# Reshaping a minibinder for a bacterial PTS EIIA protein

Let's begin with the surface our binder covers. It belongs to a bacterial PTS EIIA type-2 domain-containing protein, and it consists mainly of two helical stretches and their neighboring loops, where hydrophobic side chains lie among charged ones.

Here is the target: MRLSEMLKTNAINLRLKSRTKRDTLVEMVELLETGHGFNSQGEILDRVMRREAMMTTGIGNGVAIPHGKARSVDRMAAACGVAPEGIDFESEDGQPTYLFVLFVSPENAATLHVRVLANISRLLKEETVRKALREAKSPEAFLTVLQSAESAYIP

And here is our starting minibinder, 66 residues forming three helices: NLSKKEIQKLGFEIFEEIAKKISKIPDDDEETKEKIFKNAMKDYEKKLSEKDFEEVSRWVKRLVFH

Folding the sequences together gives this model.
């Protein structure tokens, strides 16, 4: 399953307001829930926060991939955010994070969850992809860039 | 004697290989999932220092099982 298949333009925010790691996770989960019409009653945020506490999902090169498995979720869903000025996300390389890809999965999709995480990581290893996503001028442009990158790098 | 960045890079490469194999098995087959993880890490046990192997293994394990 491709990231673009899990994403809606309503779940893309090109200028995140948050300045801290915790507030960023809250903002990203709100973006996902609003964009996809979830009402998890706090479960998604709890699961994402617990996963993040185990080991940062700030993987370096300005990218973080917060994620979680939730019982109240019936399908794979994603949200994307850009913080143009960078956020201290406690990344493994000690650098600010500018590009955030949050995804959630149903509890019964463990194999698909692992595969989606690997695909996102593969896409975002490419500097040209990261730059194009950060420079997108609308959610629609962001999604187009993502789809093009998936065609190039995801079998 | 890998840097932190090199450990992350290697960890993601190993994770990608594991994820491809896991995608071919039933979602509830945790025993085969653990075997796939152990087999993938076996190739690195002699190639890395004990410290680097433990760090890479910890990184991969958290991505595969969490």
């Amino acid at each position: 399953m491709r990231l673009s298949e899990m994403l809606k333009t309503n779940a893309i925010n090109l200028r995140l307001k948050s300045r801290t790691k915790r507030d960023t996770l809250v903002e990203m989960v709100e973006l996902l829930e609003t964009g996809h019409g979830f009402n998890s009653q706090g479960e998604i945020l709890d699961r994402v926060m617990r996963r993040e506490a185990m080991m940062t999902t700030g993987i370096g090169n300005g990218v973080a991939i917060p994620h979680g498995k939730a019982r109240s979720v019936d399908r794979m869903a994603a949200a994307c955010g850009v913080a143009p000025e960078g956020i201290d996300f406690e990344s493994e390389d000690g650098q600010p994070t500018y590009l955030f890809v949050l995804f959630v999965s149903p509890e019964n999709a463990a194999t698909l969850h692992v595969r989606v995480l690997a695909n996102i990581s593969r896409l975002l290893k490419e500097e040209t992809v990261r730059k194009a996503l950060r420079e997108a001028k609308s959610p629609e442009a962001f999604l187009t860039v993502l789809q093009s990158a998936e065609s190039a790098y995801i079998p | 004697n890998l840097s932190k960045k090199e450990i992350q890079k290697l960890g993601f490469e190993i994770f990608e290989e594991i994820a491809k194999k896991i995608s071919k098995i039933p979602d509830d087959d945790e025993e085969t999932k653990e075997k796939i993880f152990k087999n993938a890490m076996k190739d690195y046990e002699k190639k890395l220092s004990e410290k680097d192997f433990e760090e890479v293994s910890r990184w991969v394990k958290r991505l595969v099982f969490h």

Every structure and every change in binding that follows is a computed prediction, unconfirmed by measurement.

From the binder's first helix, Phe12 and Phe15 rest on the target, and Glu16 pairs with target Arg122. Binder Asp27, in the following loop, meets target Thr111. The third helix brings Trp59, Arg62 and Leu63 against target Glu92, Met55 and Leu117, respectively. At each step, we mutate the best design so far.

## Step 1: Arg62Ile

It would seem that Arg62Ile leaves predicted affinity for the target higher. In the binder's third helix, arginine rests against target Met55, whereas isoleucine contacts both Met54 and Met55. A branched hydrocarbon plausibly suits these nonpolar methionines better than a long, charged side chain does. We keep the mutation.

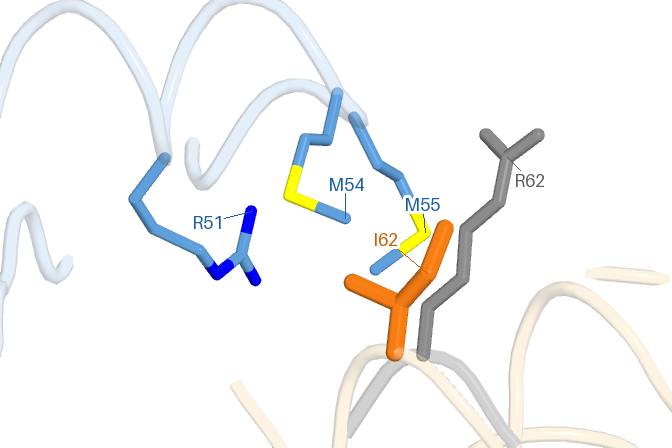
Arg62Ile is shown with the old side chain in gray, the new one in orange, and target Arg51, Met54 and Met55 in blue. Here and below, any dashes link polar atoms that lie close in one sampled model; some don't hold up in repeat predictions, and the text doesn't count them.

## Step 2: Leu63Arg

Computationally, the binder carrying Leu63Arg binds far more favorably than the best design so far. Leucine, one place along the same helix, now lies against target Met55. Arginine instead leans on target Leu117 and forms a salt bridge with Glu92, while binder Trp59 gains a hydrogen bond to that same glutamate. These polar links apparently outweigh the nearby positive charge of target Arg51. We carry Arg63 forward.

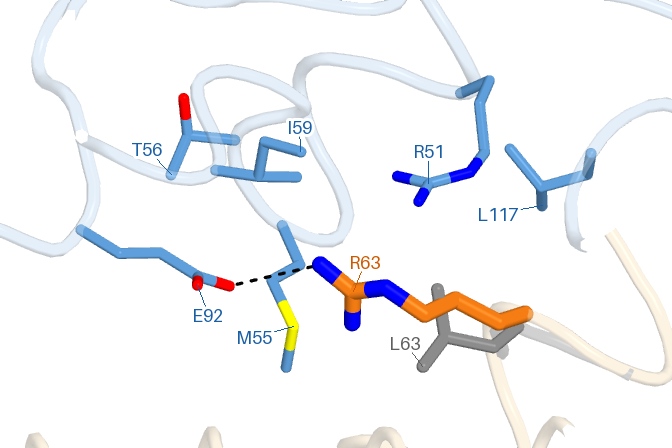
Leu63Arg is shown among target Arg51, Met55, Thr56, Ile59, Glu92 and Leu117.

## Step 3: Pro26Ala

Incorporating Pro26Ala is predicted to leave affinity about the same. Proline and alanine both just graze target Thr111 from the binder's loop, so there is probably little side-chain contact to lose. Binder Asp27 gains a hydrogen bond to the backbone of target Ala110, without evident benefit. Proline stays.

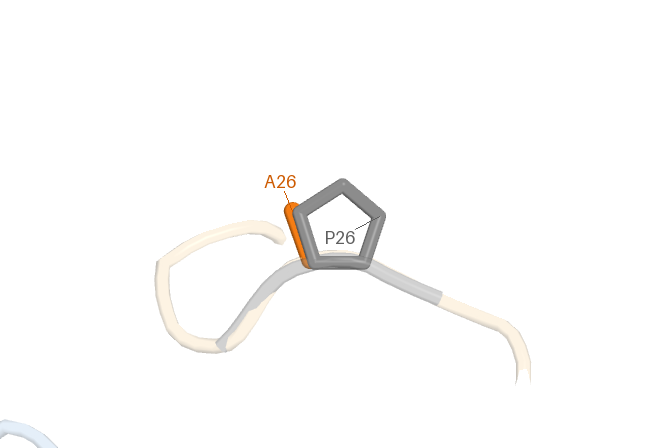
Pro26Ala is shown with no target residue near enough to be drawn.

## Step 4: Trp59Val and Arg63Leu

It would seem that Trp59Val and Arg63Leu together leave modelled affinity lower. Both new third-helix residues touch target Met55, but the tryptophan's hydrogen bond and the arginine's salt bridge to target Glu92 are gone. Losing hold of that glutamate is a likely cause, although we cannot divide the cost between the mutations. We keep neither.

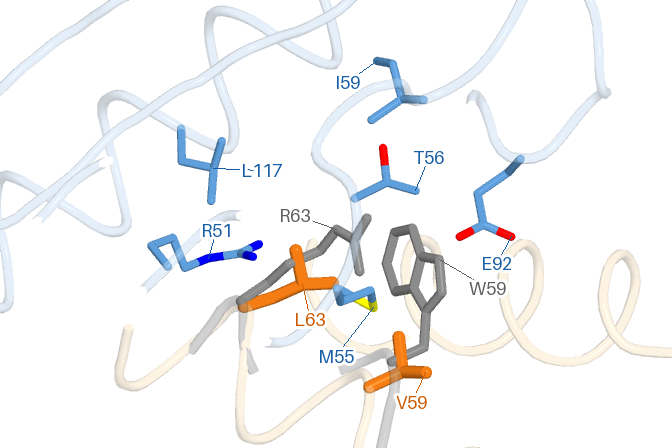
Trp59Val and Arg63Leu appear with target residues including Met55, Glu92 and Leu117.

## Step 5: Ser23Glu and Arg63Lys

Computationally, the binder carrying Ser23Glu and Arg63Lys binds far less favorably than the best design so far. In the first helix, glutamate retains serine's contact with target Arg115 and adds a salt bridge to Arg122. Lysine, however, remains near target Arg51 while giving up Glu92 and Leu117 for Met55. It may suffer repulsion without a compensating salt bridge, but this pair cannot isolate its effect. Both mutations are dropped.

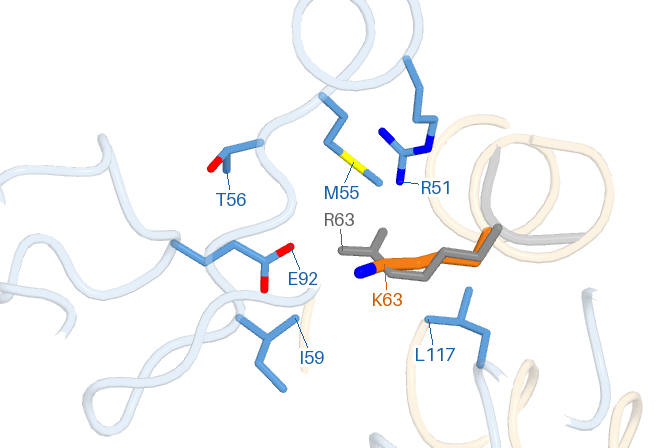
Arg63Lys appears with target residues including Arg51, Met55, Glu92 and Leu117.

## Step 6: Phe15Trp

Incorporating Phe15Trp is expected to reduce affinity sharply. From the first helix, phenylalanine covers a hydrophobic patch of target Val114, Leu117 and Ala118. Tryptophan trades Val114 for Ser121, and binder Ile22 also loses touch with Val114. The larger ring may fit poorly and disturb the packing around it. We retain phenylalanine.

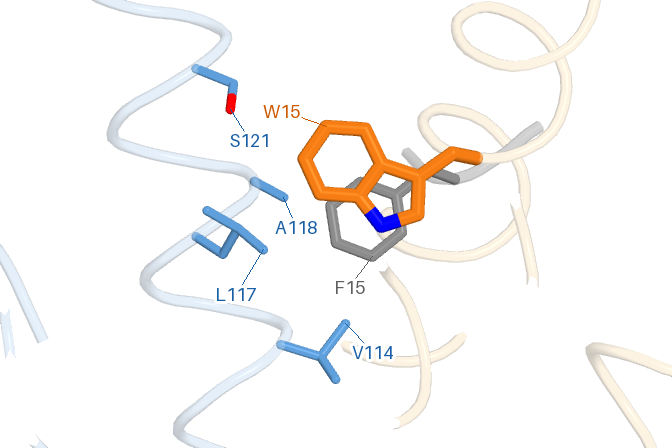
Phe15Trp is shown against target Val114, Leu117, Ala118 and Ser121.

## Step 7: Arg63Asn

It would seem that Arg63Asn leaves predicted affinity lower. Asparagine still touches target Leu117, and it replaces the like-charge encounter with Arg51 with a hydrogen bond. But this short, neutral side chain cannot form the salt bridge to target Glu92, which appears to be worth more. Arginine stays.

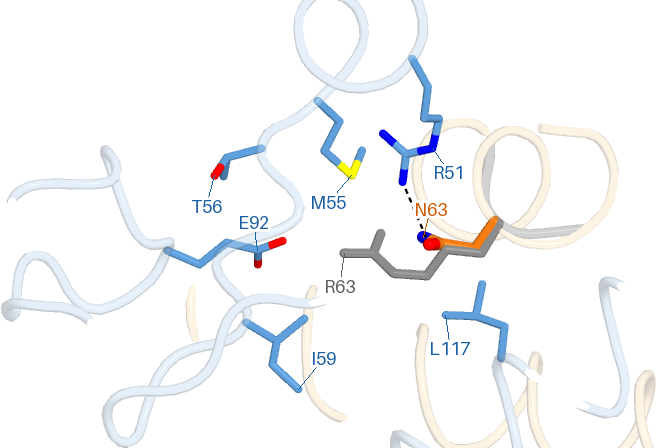
Arg63Asn is shown with target neighbors including Arg51, Glu92 and Leu117.

## Step 8: Ile62Leu

Computationally, the binder carrying Ile62Leu binds less favorably than the best design so far. By now, isoleucine contacts target Arg51 as well as Met54 and Met55. Leucine holds only the methionines, and binder Ile22 loses contact with target Val114. Since the two side chains are isomers, the position of the branch seems to matter. We keep isoleucine.

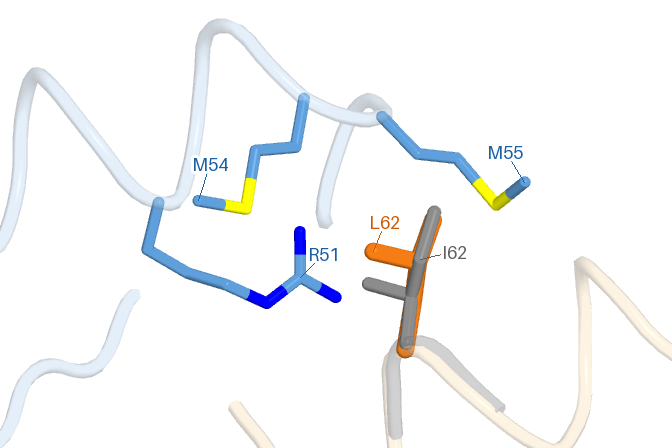
Ile62Leu appears beside target Arg51, Met54 and Met55.

## Step 9: Glu16Tyr

Incorporating Glu16Tyr is predicted to boost affinity. Despite its salt bridge in the starting design, this first-helix glutamate now only brushes target Arg122. Tyrosine lies across target Ala118, Ser121 and Arg122, and binder Phe12 regains contact with target Ile59. A broad ring probably covers this face of the target helix better than a carboxylate can. Tyr16 joins Ile62 and Arg63.

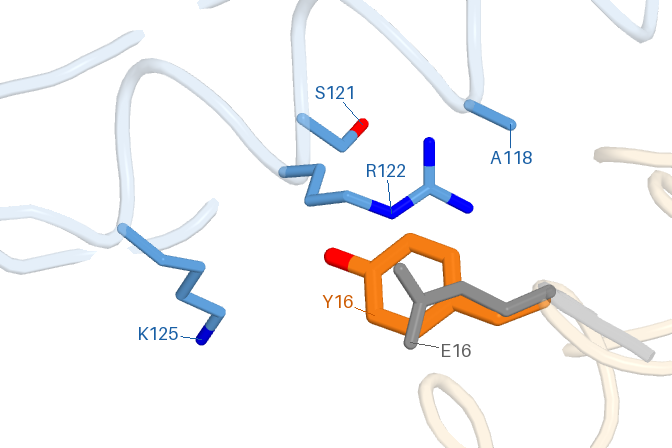
Glu16Tyr is shown facing target Ala118, Ser121, Arg122 and Lys125.

## Step 10: Phe12Asn

It would seem that Phe12Asn leaves computed affinity much lower. Phenylalanine reaches from the first helix to target Ile59 and Ser121, while asparagine finds no lasting contact. The small polar amide presumably leaves bare a surface that the ring buries. We hold on to Phe12.

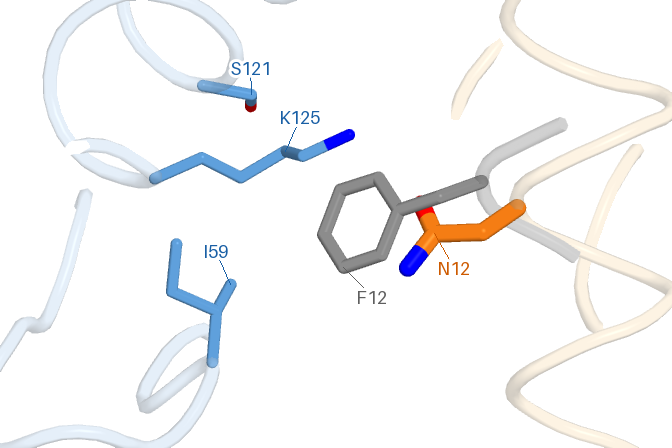
Phe12Asn appears with target Ile59, Ser121 and Lys125.

## Step 11: Lys20Asp

Computationally, the binder carrying Lys20Asp binds comparably to the best design so far. This first-helix lysine has no consistent partner on the target, and aspartate forms a salt bridge with target Arg122. Perhaps the attraction only repays the cost of drawing the charges away from water. The mutation is set aside.

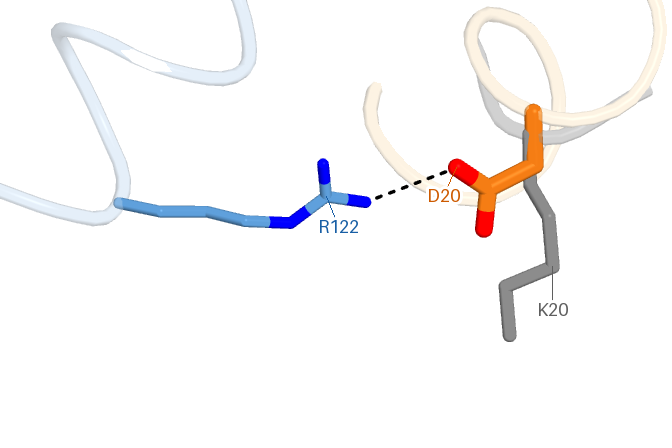
Lys20Asp is shown next to target Arg122.

## Step 12: Phe15Leu

Incorporating Phe15Leu is not expected to alter affinity appreciably. Where phenylalanine sits against target Val114, Leu117 and Ala118, leucine only skims the first two. Meanwhile, binder Asp27 gains backbone hydrogen bonds to target Ala110 and Thr111, which may compensate. Recalling tryptophan, we can infer that this position tolerates a smaller hydrophobic residue better than a larger one. Phe15 remains.

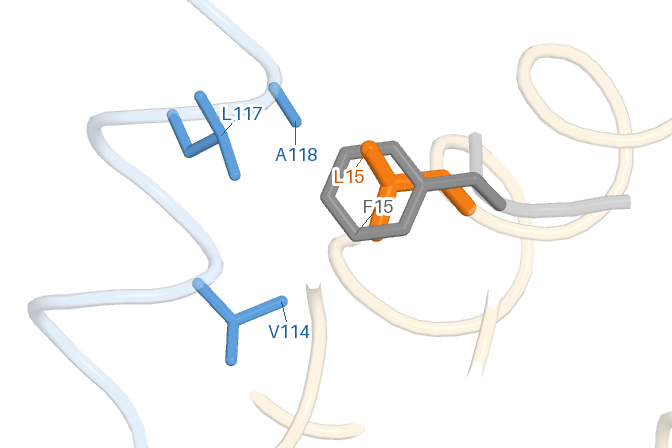
Phe15Leu is shown against target Val114, Leu117 and Ala118.

## Step 13: Arg63Met

It would seem that Arg63Met leaves predicted affinity lower. Methionine settles against target Met55 and Leu117 but offers Glu92 no salt bridge. Binder Gln8 and Trp59 lose their hydrogen bonds to that glutamate too, suggesting that nonpolar contact cannot replace the polar cluster around it. Again, we keep arginine.

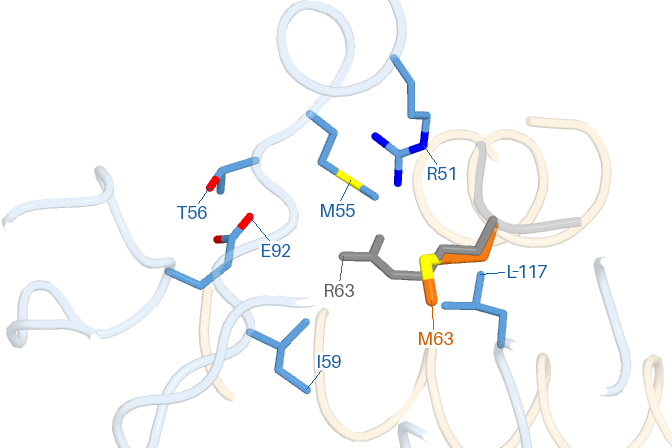
Arg63Met appears with target residues including Met55, Glu92 and Leu117.

## Step 14: Ile25Val and Trp59Lys

Computationally, the binder carrying Ile25Val and Trp59Lys binds about as well as the best design so far. In the loop, isoleucine's packing against target Thr111 gives way to a hydrogen bond from valine's backbone. Lysine preserves tryptophan's contact with target Met55 and exchanges its hydrogen bond to Glu92 for a salt bridge. Lysine may therefore do a similar job, though the two mutations could also offset each other. Neither is carried forward.

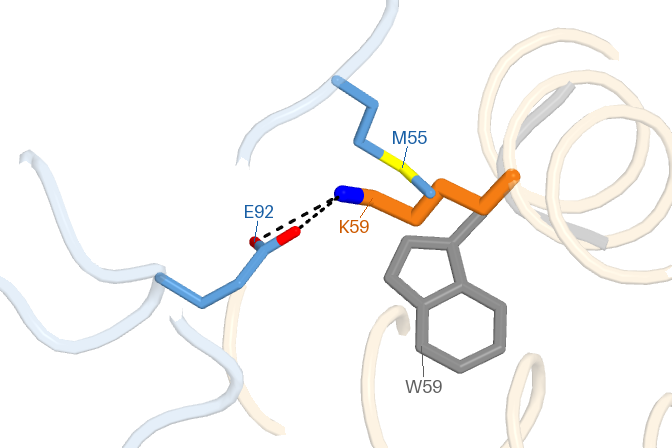
Trp59Lys is shown with target Met55 and Glu92.

## Step 15: His66Glu

Incorporating His66Glu is predicted to make little difference to affinity. At the binder's C-terminus, either residue rests on target Met54, although glutamate lacks histidine's backbone hydrogen bond to target His113. The chain end may be flexible enough to accommodate both. We leave histidine in place.

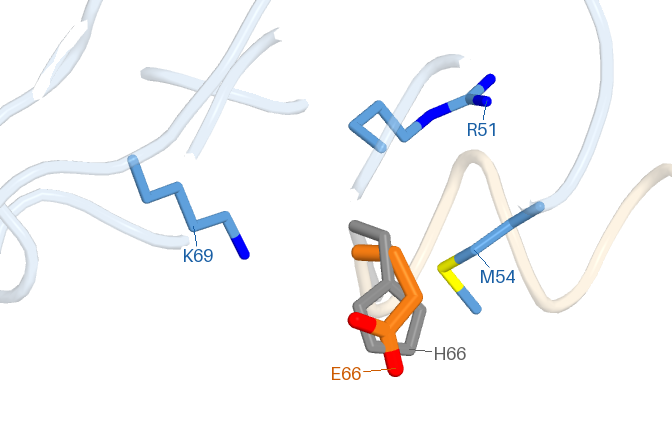
His66Glu appears near target Arg51, Met54 and Lys69.

## Step 16: Tyr16Arg

It would seem that Tyr16Arg leaves modelled affinity lower. The ring's contacts with target Ala118, Ser121 and Arg122 disappear, and a positive charge now sits close to Arg122. Binder Phe12 also slips off target Ile59. Lost packing and repulsion probably both contribute, and we retain tyrosine.

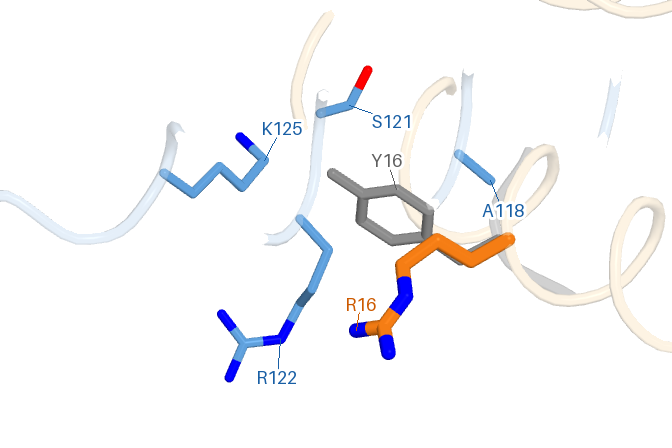
Tyr16Arg is shown facing target Ala118, Ser121, Arg122 and Lys125.

## Step 17: Asp27Ile

Computationally, the binder carrying Asp27Ile binds on a par with the best design so far. Aspartate hydrogen-bonds to target Thr111, which isoleucine hardly reaches. Next door in the loop, however, binder Asp28 picks up hydrogen bonds to the backbone of target Ala110 and Thr111, possibly making up the loss. Asp27 stays.

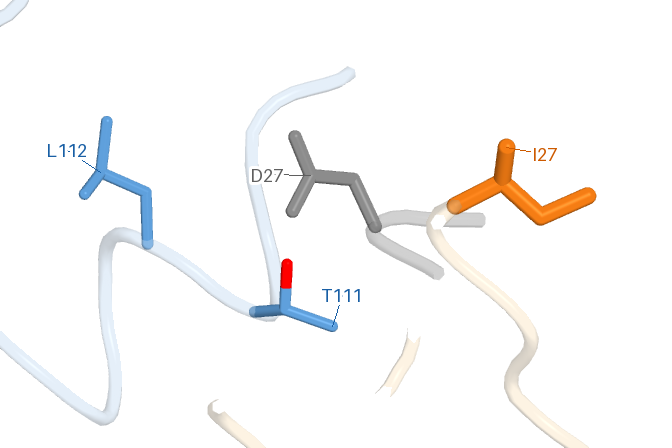
Asp27Ile appears beside target Thr111 and Leu112.

## Step 18: Ile22Thr and Ile25Val

Incorporating Ile22Thr and Ile25Val is expected to boost affinity. Both positions stay in contact with target Thr111, and threonine, near the end of the first helix, adds side-chain and backbone hydrogen bonds to target Arg115. In the binder's loop, Asp27 trades its side-chain bond to Thr111 for backbone bonds to target Ala110 and Thr111, and the Pro26 backbone also engages Thr111.

A better polar fit along this edge is a plausible explanation. Neither mutation is tested alone, so the credit belongs to the pair, and we keep both.

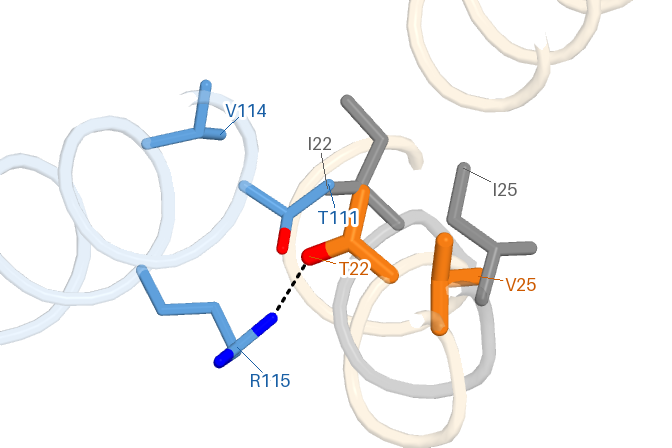
Ile22Thr and Ile25Val are shown with target Thr111, Val114 and Arg115.

## Glu16Tyr, Ile22Thr, Ile25Val, Arg62Ile and Leu63Arg together

These five mutations give us the best design overall, which is predicted to bind far better than the starting one.

Here is its sequence: NLSKKEIQKLGFEIFYEIAKKTSKVPDDDEETKEKIFKNAMKDYEKKLSEKDFEEVSRWVKIRVFH

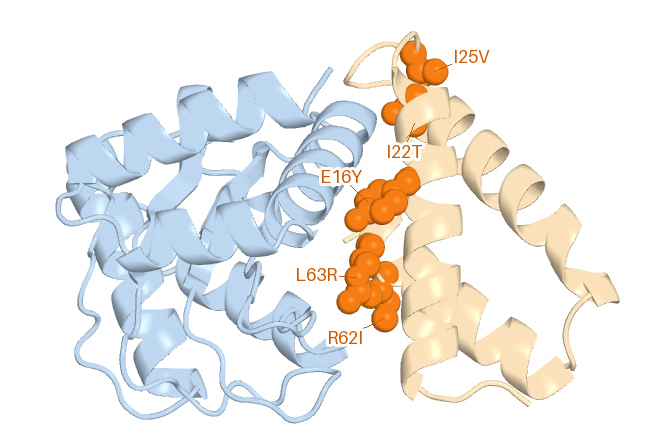
The whole final complex is shown with the target in pale blue, the binder in pale orange, and the side chains that differ from the start as orange spheres.

So what does this target want from a binder? Along the first helix, the predictions favor well-fitted rings: Phe12 against target Ile59 and Ser121, Phe15 over target Val114, Leu117 and Ala118, and Tyr16 across target Ala118, Ser121 and Arg122. Leucine is tolerated at binder position 15. The choices to avoid are tryptophan there, a small polar residue like asparagine at 12, and a charged residue like glutamate or arginine at 16.

On the third helix, the predictions favor isoleucine over leucine or arginine at 62, beside the target's methionines. At 63 they favor arginine, the only residue tried there that forms a salt bridge with target Glu92. Leucine, asparagine and methionine all fall short, as does lysine in the one pairing tested. Binder Trp59 engages the same glutamate, and lysine may be able to stand in for it.

Around the loop, the predictions favor Thr22 with Val25, accompanied by hydrogen bonds to target Ala110, Thr111 and Arg115. They are largely indifferent to the substitutions tried at binder positions 20, 26, 27 and 66, even when a new salt bridge appears. Above all, they favor keeping the first helix's rings seated on the target and Arg63 paired with target Glu92.